Our target is ribosome-binding factor A from Gammaproteobacteria, and the binder is a nanobody; residues are numbered sequentially along each chain.

Target sequence: MPKEYARSERVAQMIIRHLAVILRNDVKDPRVSSLTVTDVEVTKDLRQAKVFVTTLSDDQVDIADTMEAVDKANGFLRRALAAVIDMRHCPSLIFSYDNSISEGARMSALIDKALNKRD

Starting binder sequence: QVQLVESGGGLVQAGGSLRLSCAASGRTFSIDYMAWFRQAPGKEREFVAAVSWRGNTFYADSVKGRFTISRDNAKNTVFLQMNSLKPEDTAVYYCAALYVNYYPGGEDLYVYWGQGTQVTVSS

Folding the sequences together gives this model.
């Protein structure tokens, strides 16, 4: 029975809506508050959520610095989310940078790294 | 942490088709990309195709239009449909799982490799 799929999709949509508001209203660090949530995928057991984020800012954004900042804010973000979602247990959050717009150039760099065994 | 098992290789005549499969096990939720690479005897390993967690695909120019990569996240499996095969496609094909790790001032790439599956295309 595919109830896990329907539930995880509903949970994903709930997380998207609430995280967007939390980032906009409750976060002071501009590296984190300027993030856009592009998608959320929730595991079938509803214990983990992979949260895809991107920036709409200029070429000078340090993705690694930004992702470290969001990882440091993870506990705050999860607690804020837990306070507003309709669940007994809020999923743990794993943030991933969504590079869809520039992914082609990024993929070329990743391919080069994969082929370079020293890295 | 991640184990990859390829299958589906073999001998095929030029113009034929093969479908490669790669099953991932272990800590698969953190994998950002699944990819295929290949290495012909005496040559450097080269990129063939990749697919992101969200399903975006990337191809080497030499296989574009002939090969199709896809993944089933529920089964942690990636596929490579190879059509219109040429003798130049003869190689050991390796499945790879790519994980991006962010740290201050940069990012690292971790790569997990399969053991490879032989594809031989006869003329």
């Amino acid at each position: 029975m595919p109830k896990e799929y329907a539930r995880s999709e509903r949970v994903a949509q709930m997380i998207i809506r609430h995280l967007a508001v939390i980032l906009r209203n409750d976060v002071k660090d501009p590296r984190v508050s300027s993030l856009t949530v592009t998608d959320v995928e929730v595991t079938k057991d509803l214990r983990q959520a992979k949260v895809f984020v991107t920036t709409l800012s200029d070429d000078q954004v340090d993705i690694a610095d930004t992702m470290e900042a969001v990882d440091k804010a993870n506990g705050f973000l999860r607690r804020a989310l837990a306070a507003v979602i309709d669940m007994r247990h809020c999923p743990s959050l794993i943030f991933s940078y969504d590079n869809s717009i520039s992914e082609g150039a990024r993929m070329s760099a990743l391919i080069d790294k994969a082929l370079n065994k020293r890295d | 942490q991640v184990q990859l098992v390829e299958s589906g290789g073999g001998l095929v005549q030029a113009g034929g088709s093969l479908r490669l499969s790669c099953a991932a096990s272990g800590r698969t939720f953190s994998i950002d990309y699944m990819a295929w690479f290949r290495q012909a005897p005496g040559k450097e390993r080269e990129f063939v195709a990749a697919v992101s967690w969200r399903g975006n695909t990337f191809y080497a120019d030499s296989v574009k239009g002939r090969f199709t990569i896809s993944r089933d996240n529920a089964k942690n499996t990636v596929f490579l449909q190879m059509n219109s095969l040429k003798p130049e496609d003869t190689a050991v094909y390796y499945c790879a799982a790519l994980y991006v790790n962010y740290y201050p001032g940069g990012e690292d790439l971790y790569v997990y490799w399969g053991q490879g599956t032989q594809v031989t295309v006869s003329s």

Every structure and every binding outcome described here is computed, not measured in a laboratory.

Trial 1 is S52R, in CDR2 of the binder. It is predicted to be neutral, so the parent sequence stays as it is. Ser52 only just reaches the target's Glu103. In the model, Arg52 lies against Glu103 and forms salt bridges with both Asp98 and Glu103 of the target. Meanwhile the binder's Trp53 loses its hydrogen bond to the target's Glu41. Perhaps the new charge pairing and that loss roughly cancel.

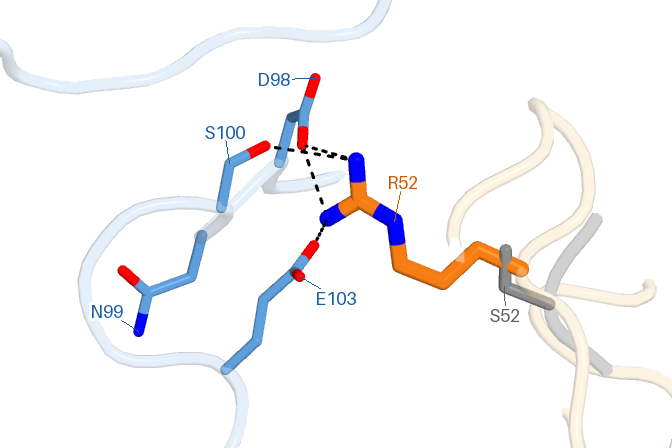
Close-up of S52R with target residues Asp98, Asn99, Ser100 and Glu103; the old side chain is gray, the new one orange and the target's residues blue. These views use one predicted model apiece and draw its polar contacts as dashes; the text follows the consensus of the predictions, so the two can differ.

Trial 2 takes us to CDR3 with Y102F. This mutation scores level with the parent sequence and is not carried forward. Tyr102 rests on the target's Ile63, Ala64 and Met67, and hydrogen-bonds to Arg106. Phe102 keeps all three of those hydrophobic contacts and gives up the hydrogen bond. The likely reading is that the aromatic ring matters more here than the hydroxyl group.

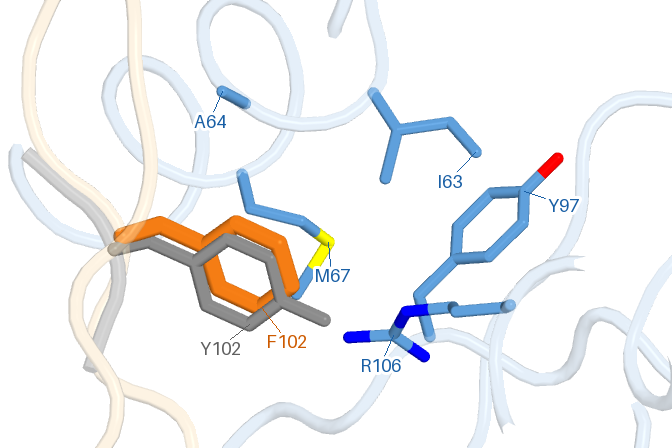
Close-up of Y102F with target residues Ile63, Ala64, Met67, Tyr97 and Arg106.

Trial 3 is D32H, in CDR1. It scores below the parent sequence, which we keep. Asp32 sits near the target's Lys50 and Ser96, with only slight contact to either. The model cannot place His32 reliably, so we have no dependable new contacts to compare. One plausible reason for the drop is the loss of a negative charge close to the positively charged Lys50.

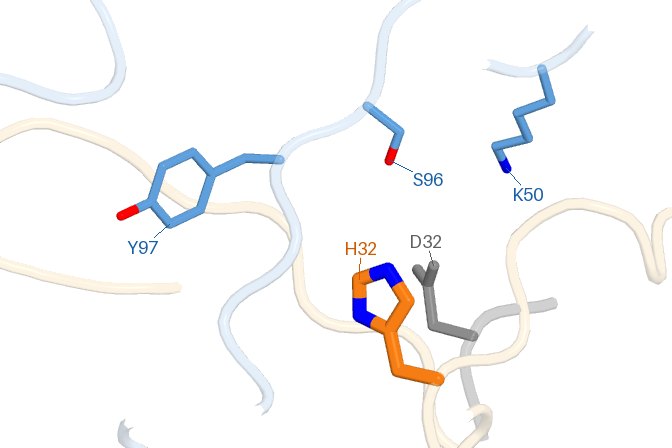
Close-up of D32H with target residues Lys50, Ser96 and Tyr97.

In trial 4 the mutation is N56S, back in CDR2. The prediction is neutral, and Asn56 stays in the parent sequence. Asn56 hydrogen-bonds to the target's Glu103, and so does Ser56 in its place. Both side chains are small and polar, which probably explains why the exchange costs nothing and gains nothing.

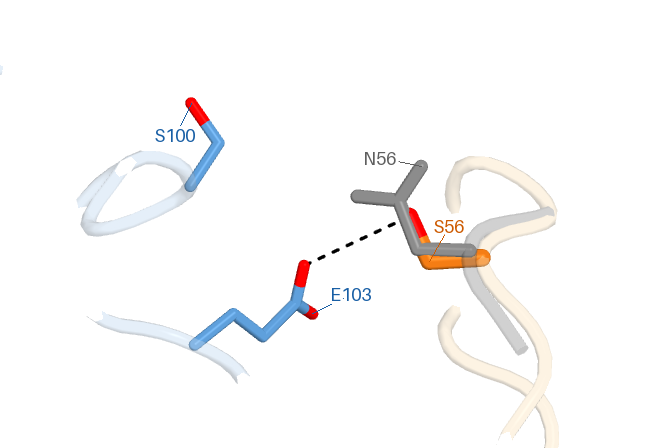
Close-up of N56S with target residues Ser100 and Glu103.

Trial 5 combines three mutations: I31W and Y33F in CDR1, and Y102S in CDR3. Together they are expected to make a weaker binder, and none is kept. In the parent sequence Ile31 only grazes the target's Lys50, while Tyr33 hydrogen-bonds to Glu103 and lies against Met107 and Leu110. Tyr102 has the contacts we met in trial 2. None of the three replacements is placed with confidence. Y102S removes an aromatic ring from a hydrophobic patch, which may contribute, but the trial cannot separate the three effects.

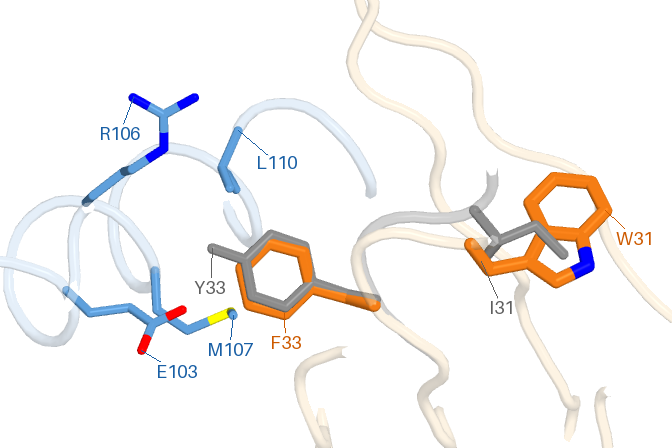
Close-up of Y33F and I31W, laid onto the earlier design's pose, with target residues Glu103, Arg106, Met107 and Leu110.

Trial 6 is P104R, in CDR3. It scores above the parent sequence, so Arg104 is carried forward. Pro104 rests against the target's Glu68. With arginine there, the binder's backbone at position 104 hydrogen-bonds to Glu68 instead. A positive charge near Glu68 may also help, although the model shows no salt bridge between them.

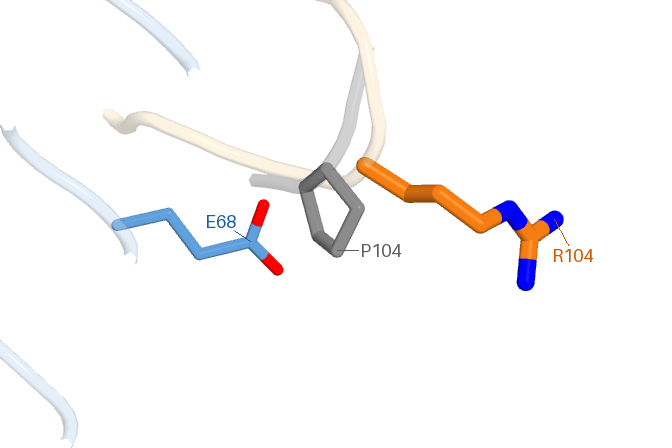
Close-up of P104R with target residue Glu68.

Trial 7 stays in CDR3 with L109E. This one is predicted to be deleterious, and Leu109 remains. Leu109 nestles against the target's Leu110, Lys113 and Ala114, and its backbone hydrogen-bonds to Lys117. Glu109 has no trustworthy placement. Two lysines nearby might seem to invite a negative charge, yet the prediction goes the other way, probably because a charged side chain suits the surface around Leu110 and Ala114 poorly.

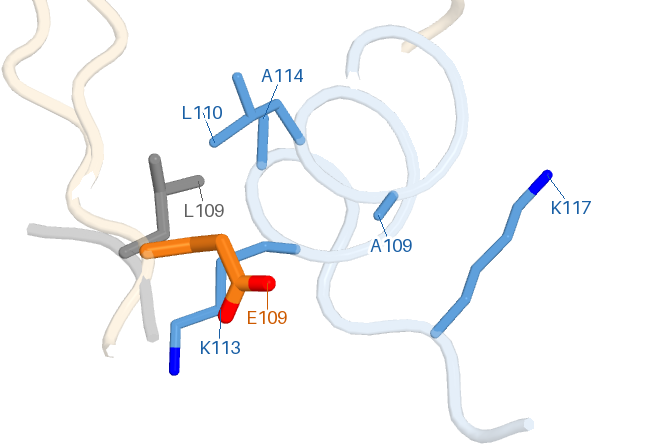
Close-up of L109E with target residues Ala109, Leu110, Lys113, Ala114 and Lys117.

Trial 8 brings S52D in CDR2 together with E107D and D108P in CDR3. The set scores far below the parent sequence and is dropped. Ser52 has only its slight contact with the target's Glu103. Glu107 forms a salt bridge with Arg106, and its backbone hydrogen-bonds to Lys113; Asp108 forms a salt bridge with Lys117. The model gives no reliable position for any of the replacements. D108P does remove a negative charge that pairs with Lys117, a possible part of the loss, but no single mutation can be blamed.

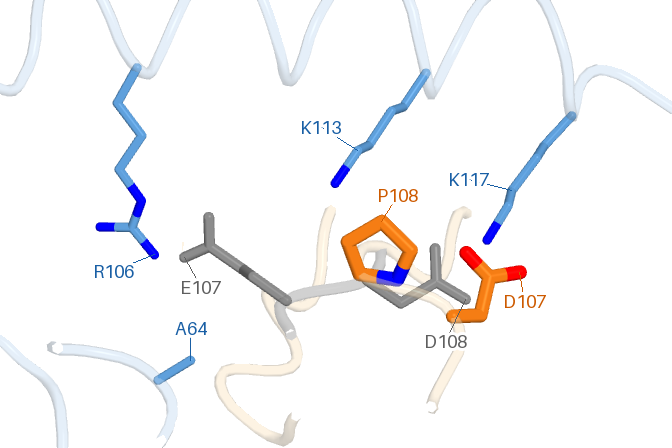
Close-up of E107D and D108P, laid onto the earlier design's pose, with target residues Ala64, Arg106, Lys113 and Lys117.

Trial 9 is a single mutation in CDR2, R54G. It is expected to be a much weaker binder, and the parent sequence keeps Arg54. That arginine forms salt bridges with the target's Asp39 and Asp98 and lies against Asp39 and Phe52. Glycine has no side chain with which to replace any of this, and the variant's interface is not confidently modelled. Since nothing else changes, the predicted loss belongs to this position, most likely through the missing positive charge.

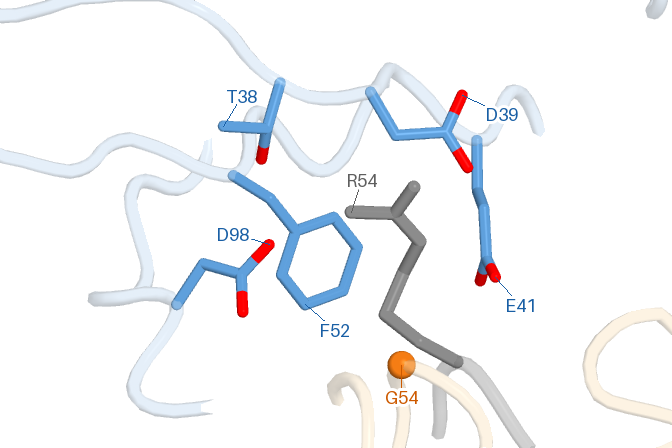
Close-up of R54G with target residues Thr38, Asp39, Glu41, Phe52 and Asp98.

Trial 10 pairs F29S in CDR1 with Y102Q and Y103L in CDR3. The outcome is strongly deleterious by prediction, so all three are discarded. Phe29 is well buried in contacts: it covers the target's Thr43, Gln48, Ala49, Lys50 and Ile94, and its backbone hydrogen-bonds to Lys50. Tyr102 rests on Ala64 and Met67 and hydrogen-bonds to Arg106, while Tyr103 merely brushes Glu68. The new residues have no dependable placement. Two aromatic rings give way to smaller or more polar groups at positions 29 and 102, which may matter, but the share of each mutation is unknown.

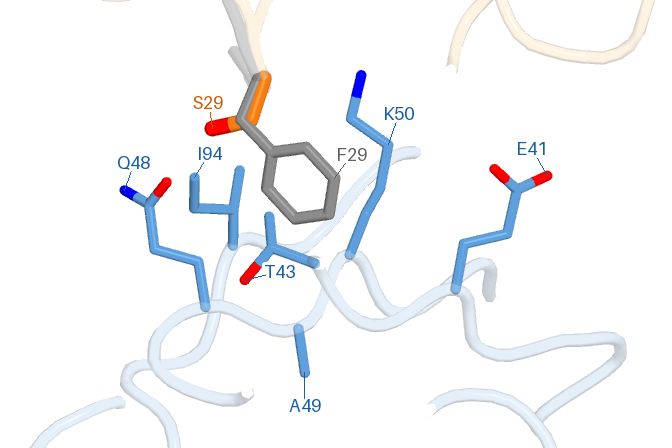
Close-up of F29S, laid onto the earlier design's pose, with target residues Glu41, Thr43, Gln48, Ala49, Lys50 and Ile94.

Trial 11 is Y99L, in CDR3. It is predicted to be beneficial, and Leu99 joins the parent sequence. Neither Tyr99 nor Leu99 has a steady contact with the target. The only listed change is elsewhere: the backbone of the binder's Ile31 loses a hydrogen bond to the target's Lys50. The contacts therefore don't explain the gain.

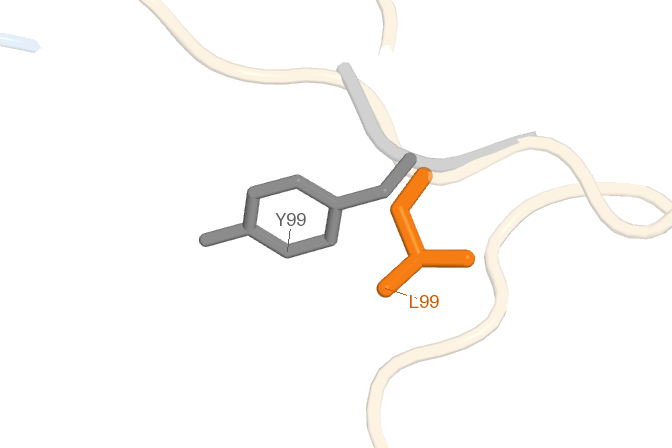
Close-up of Y99L, where no target residue is close enough to be drawn.

Trial 12 combines R54I and F58W, both in CDR2, with L109V in CDR3. The combination scores far below the parent sequence and goes no further. Arg54 and Leu109 hold the contacts already described, and Phe58 lies against the target's Glu103 and Met107. The model is unsure of all three replacements. Isoleucine offers bulk but no charge to pair with Asp39 and Asp98, in line with the result of R54G alone. Even so, F58W and L109V could share the blame.

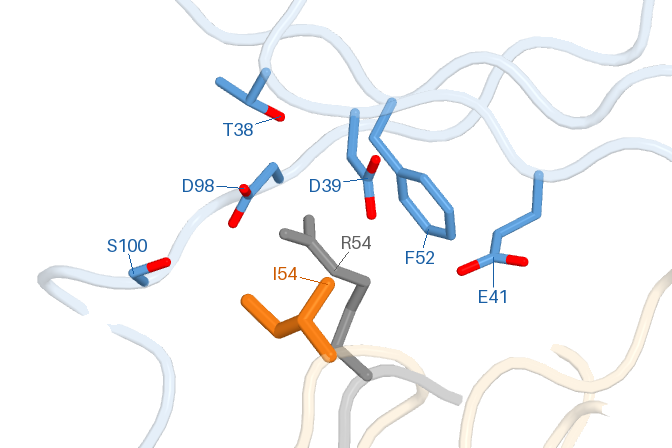
Close-up of R54I with target residues Thr38, Asp39, Glu41, Phe52, Asp98 and Ser100.

Trial 13 is Y103P, in CDR3. It is expected to be a weaker binder, and Tyr103 stays. Tyr103 has only slight contact with the target's Glu68, and Pro103 has no steady contact at all. Ile31 of the binder even regains its backbone hydrogen bond to Lys50. So small a change at the interface leaves the lower score largely unexplained.

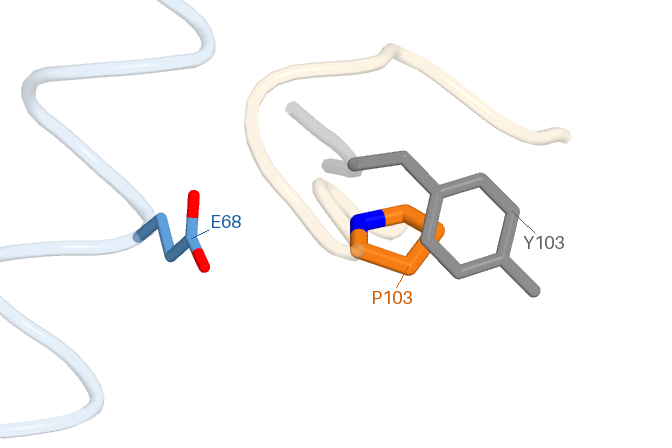
Close-up of Y103P with target residue Glu68.

Trial 14 brings together F29M in CDR1, W53G in CDR2 and L109F in CDR3. Its predicted effect is heavily deleterious, and the parent sequence is unchanged. Phe29 and Leu109 have their familiar contacts; Trp53 hydrogen-bonds to the target's Glu41 and lies against Lys50 and Phe52. No replacement is confidently placed. W53G removes a large aromatic side chain outright, a likely contributor, though the trial does not isolate it.

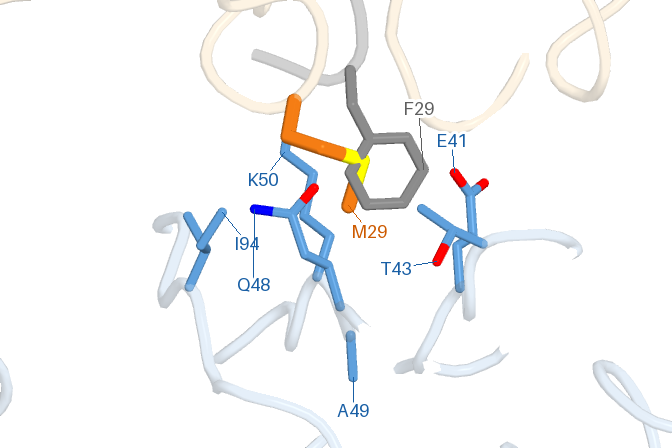
Close-up of F29M with target residues Glu41, Thr43, Gln48, Ala49, Lys50 and Ile94.

Trial 15 combines N56R in CDR2 with N101Y and G106T in CDR3. The trio scores far above the parent sequence, and all three mutations are carried forward. Asn56 hydrogen-bonds to the target's Glu103. Arg56 forms a salt bridge with Glu103, lies against it, and hydrogen-bonds to the backbone of Ser100. Position 101 has no steady target contact before or after, and Thr106 adds only a slight touch on Lys113 to the one on Ala64. Glu107 gains contact with Leu110, while Tyr33 and Val100 lose theirs with Leu110 and Ala50 loses Met107. The opposite charges of Arg56 and Glu103 offer the clearest likely reason, but the trial does not separate the three mutations.

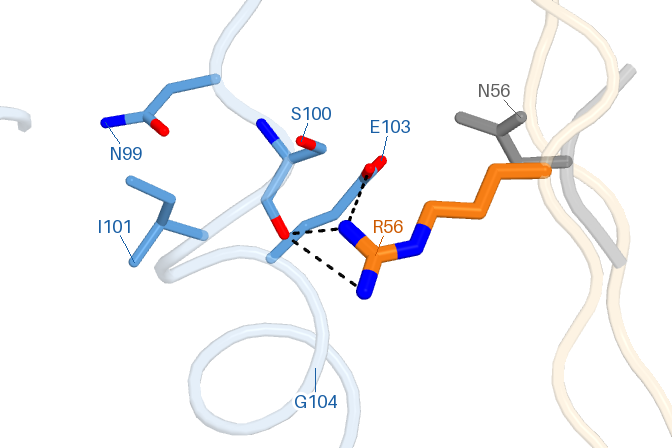
Close-up of N56R with target residues Asn99, Ser100, Ile101, Glu103 and Gly104.

Trial 16 returns to CDR2 with S52K. It is predicted to be a far weaker binder, and Ser52 is retained. Lys52 does form a salt bridge with the target's Glu103 and lies against it. Phe29 regains Ile94, Tyr33 regains Leu110, and the backbone of Ile31 again hydrogen-bonds to Lys50. On the other side, Phe29 loses contact with Glu41, and Arg56 no longer lies against Glu103. Two positive side chains may now compete for one glutamate, but that hardly accounts for so large a drop.

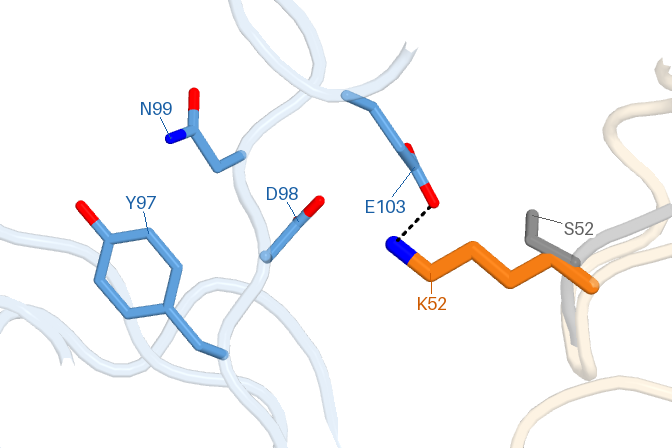
Close-up of S52K with target residues Tyr97, Asp98, Asn99 and Glu103.

The best design overall is therefore the parent sequence as it stands after trial 15, carrying P104R, Y99L, N56R, N101Y and G106T. It is predicted to be a far stronger binder than the starting sequence.

Best binder sequence: QVQLVESGGGLVQAGGSLRLSCAASGRTFSIDYMAWFRQAPGKEREFVAAVSWRGRTFYADSVKGRFTISRDNAKNTVFLQMNSLKPEDTAVYYCAALLVYYYRGTEDLYVYWGQGTQVTVSS

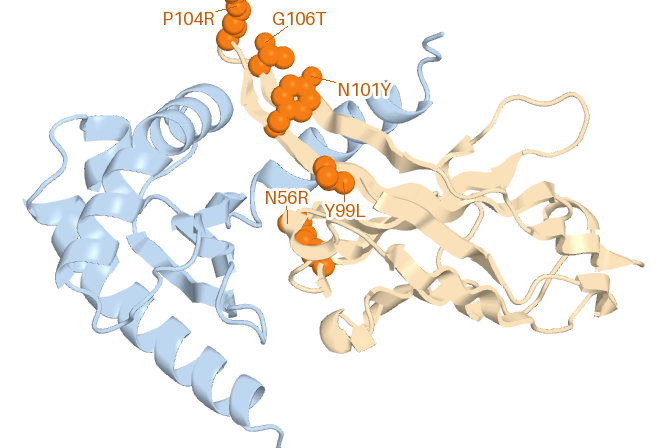
The whole final complex, with the target pale blue, the binder pale orange, and the side chains that differ from the start shown as orange spheres.

So what does this target want from a binder, as far as the predictions go? First, positive charge in CDR2. Arg54, facing the target's Asp39 and Asp98, has the clearest support, because losing it alone is heavily penalized. Arg56, facing Glu103, belongs to the most favorable combination, though its own share is unproven. More positive charge is not automatically better: at position 52 arginine is neutral beside Asn56, and lysine is strongly disfavored beside Arg56. Serine is the safer choice there.

Second, hydrophobic and aromatic side chains where the target offers matching surface. Leu109 should stay hydrophobic, since glutamate alone is disfavored; valine and phenylalanine appear only in poorly scoring combinations, so leucine is the one to keep. Position 102 wants an aromatic ring, and phenylalanine serves about as well as tyrosine. Phe29, Tyr33, Trp53 and Phe58 make substantial modelled contacts and are worth preserving, but they change only in company, so their individual weight remains uncertain.

Third, respect the residues at the edges. The predictions favor Asp32 near Lys50, Arg104 beside Glu68, and Tyr103 over proline. Glu107 and Asp108 pair with the target's Arg106 and Lys117 in the models and are best left alone, though they too are tested only in combination. Leu99 is favored without touching the target, a reminder that contacts do not tell the whole story.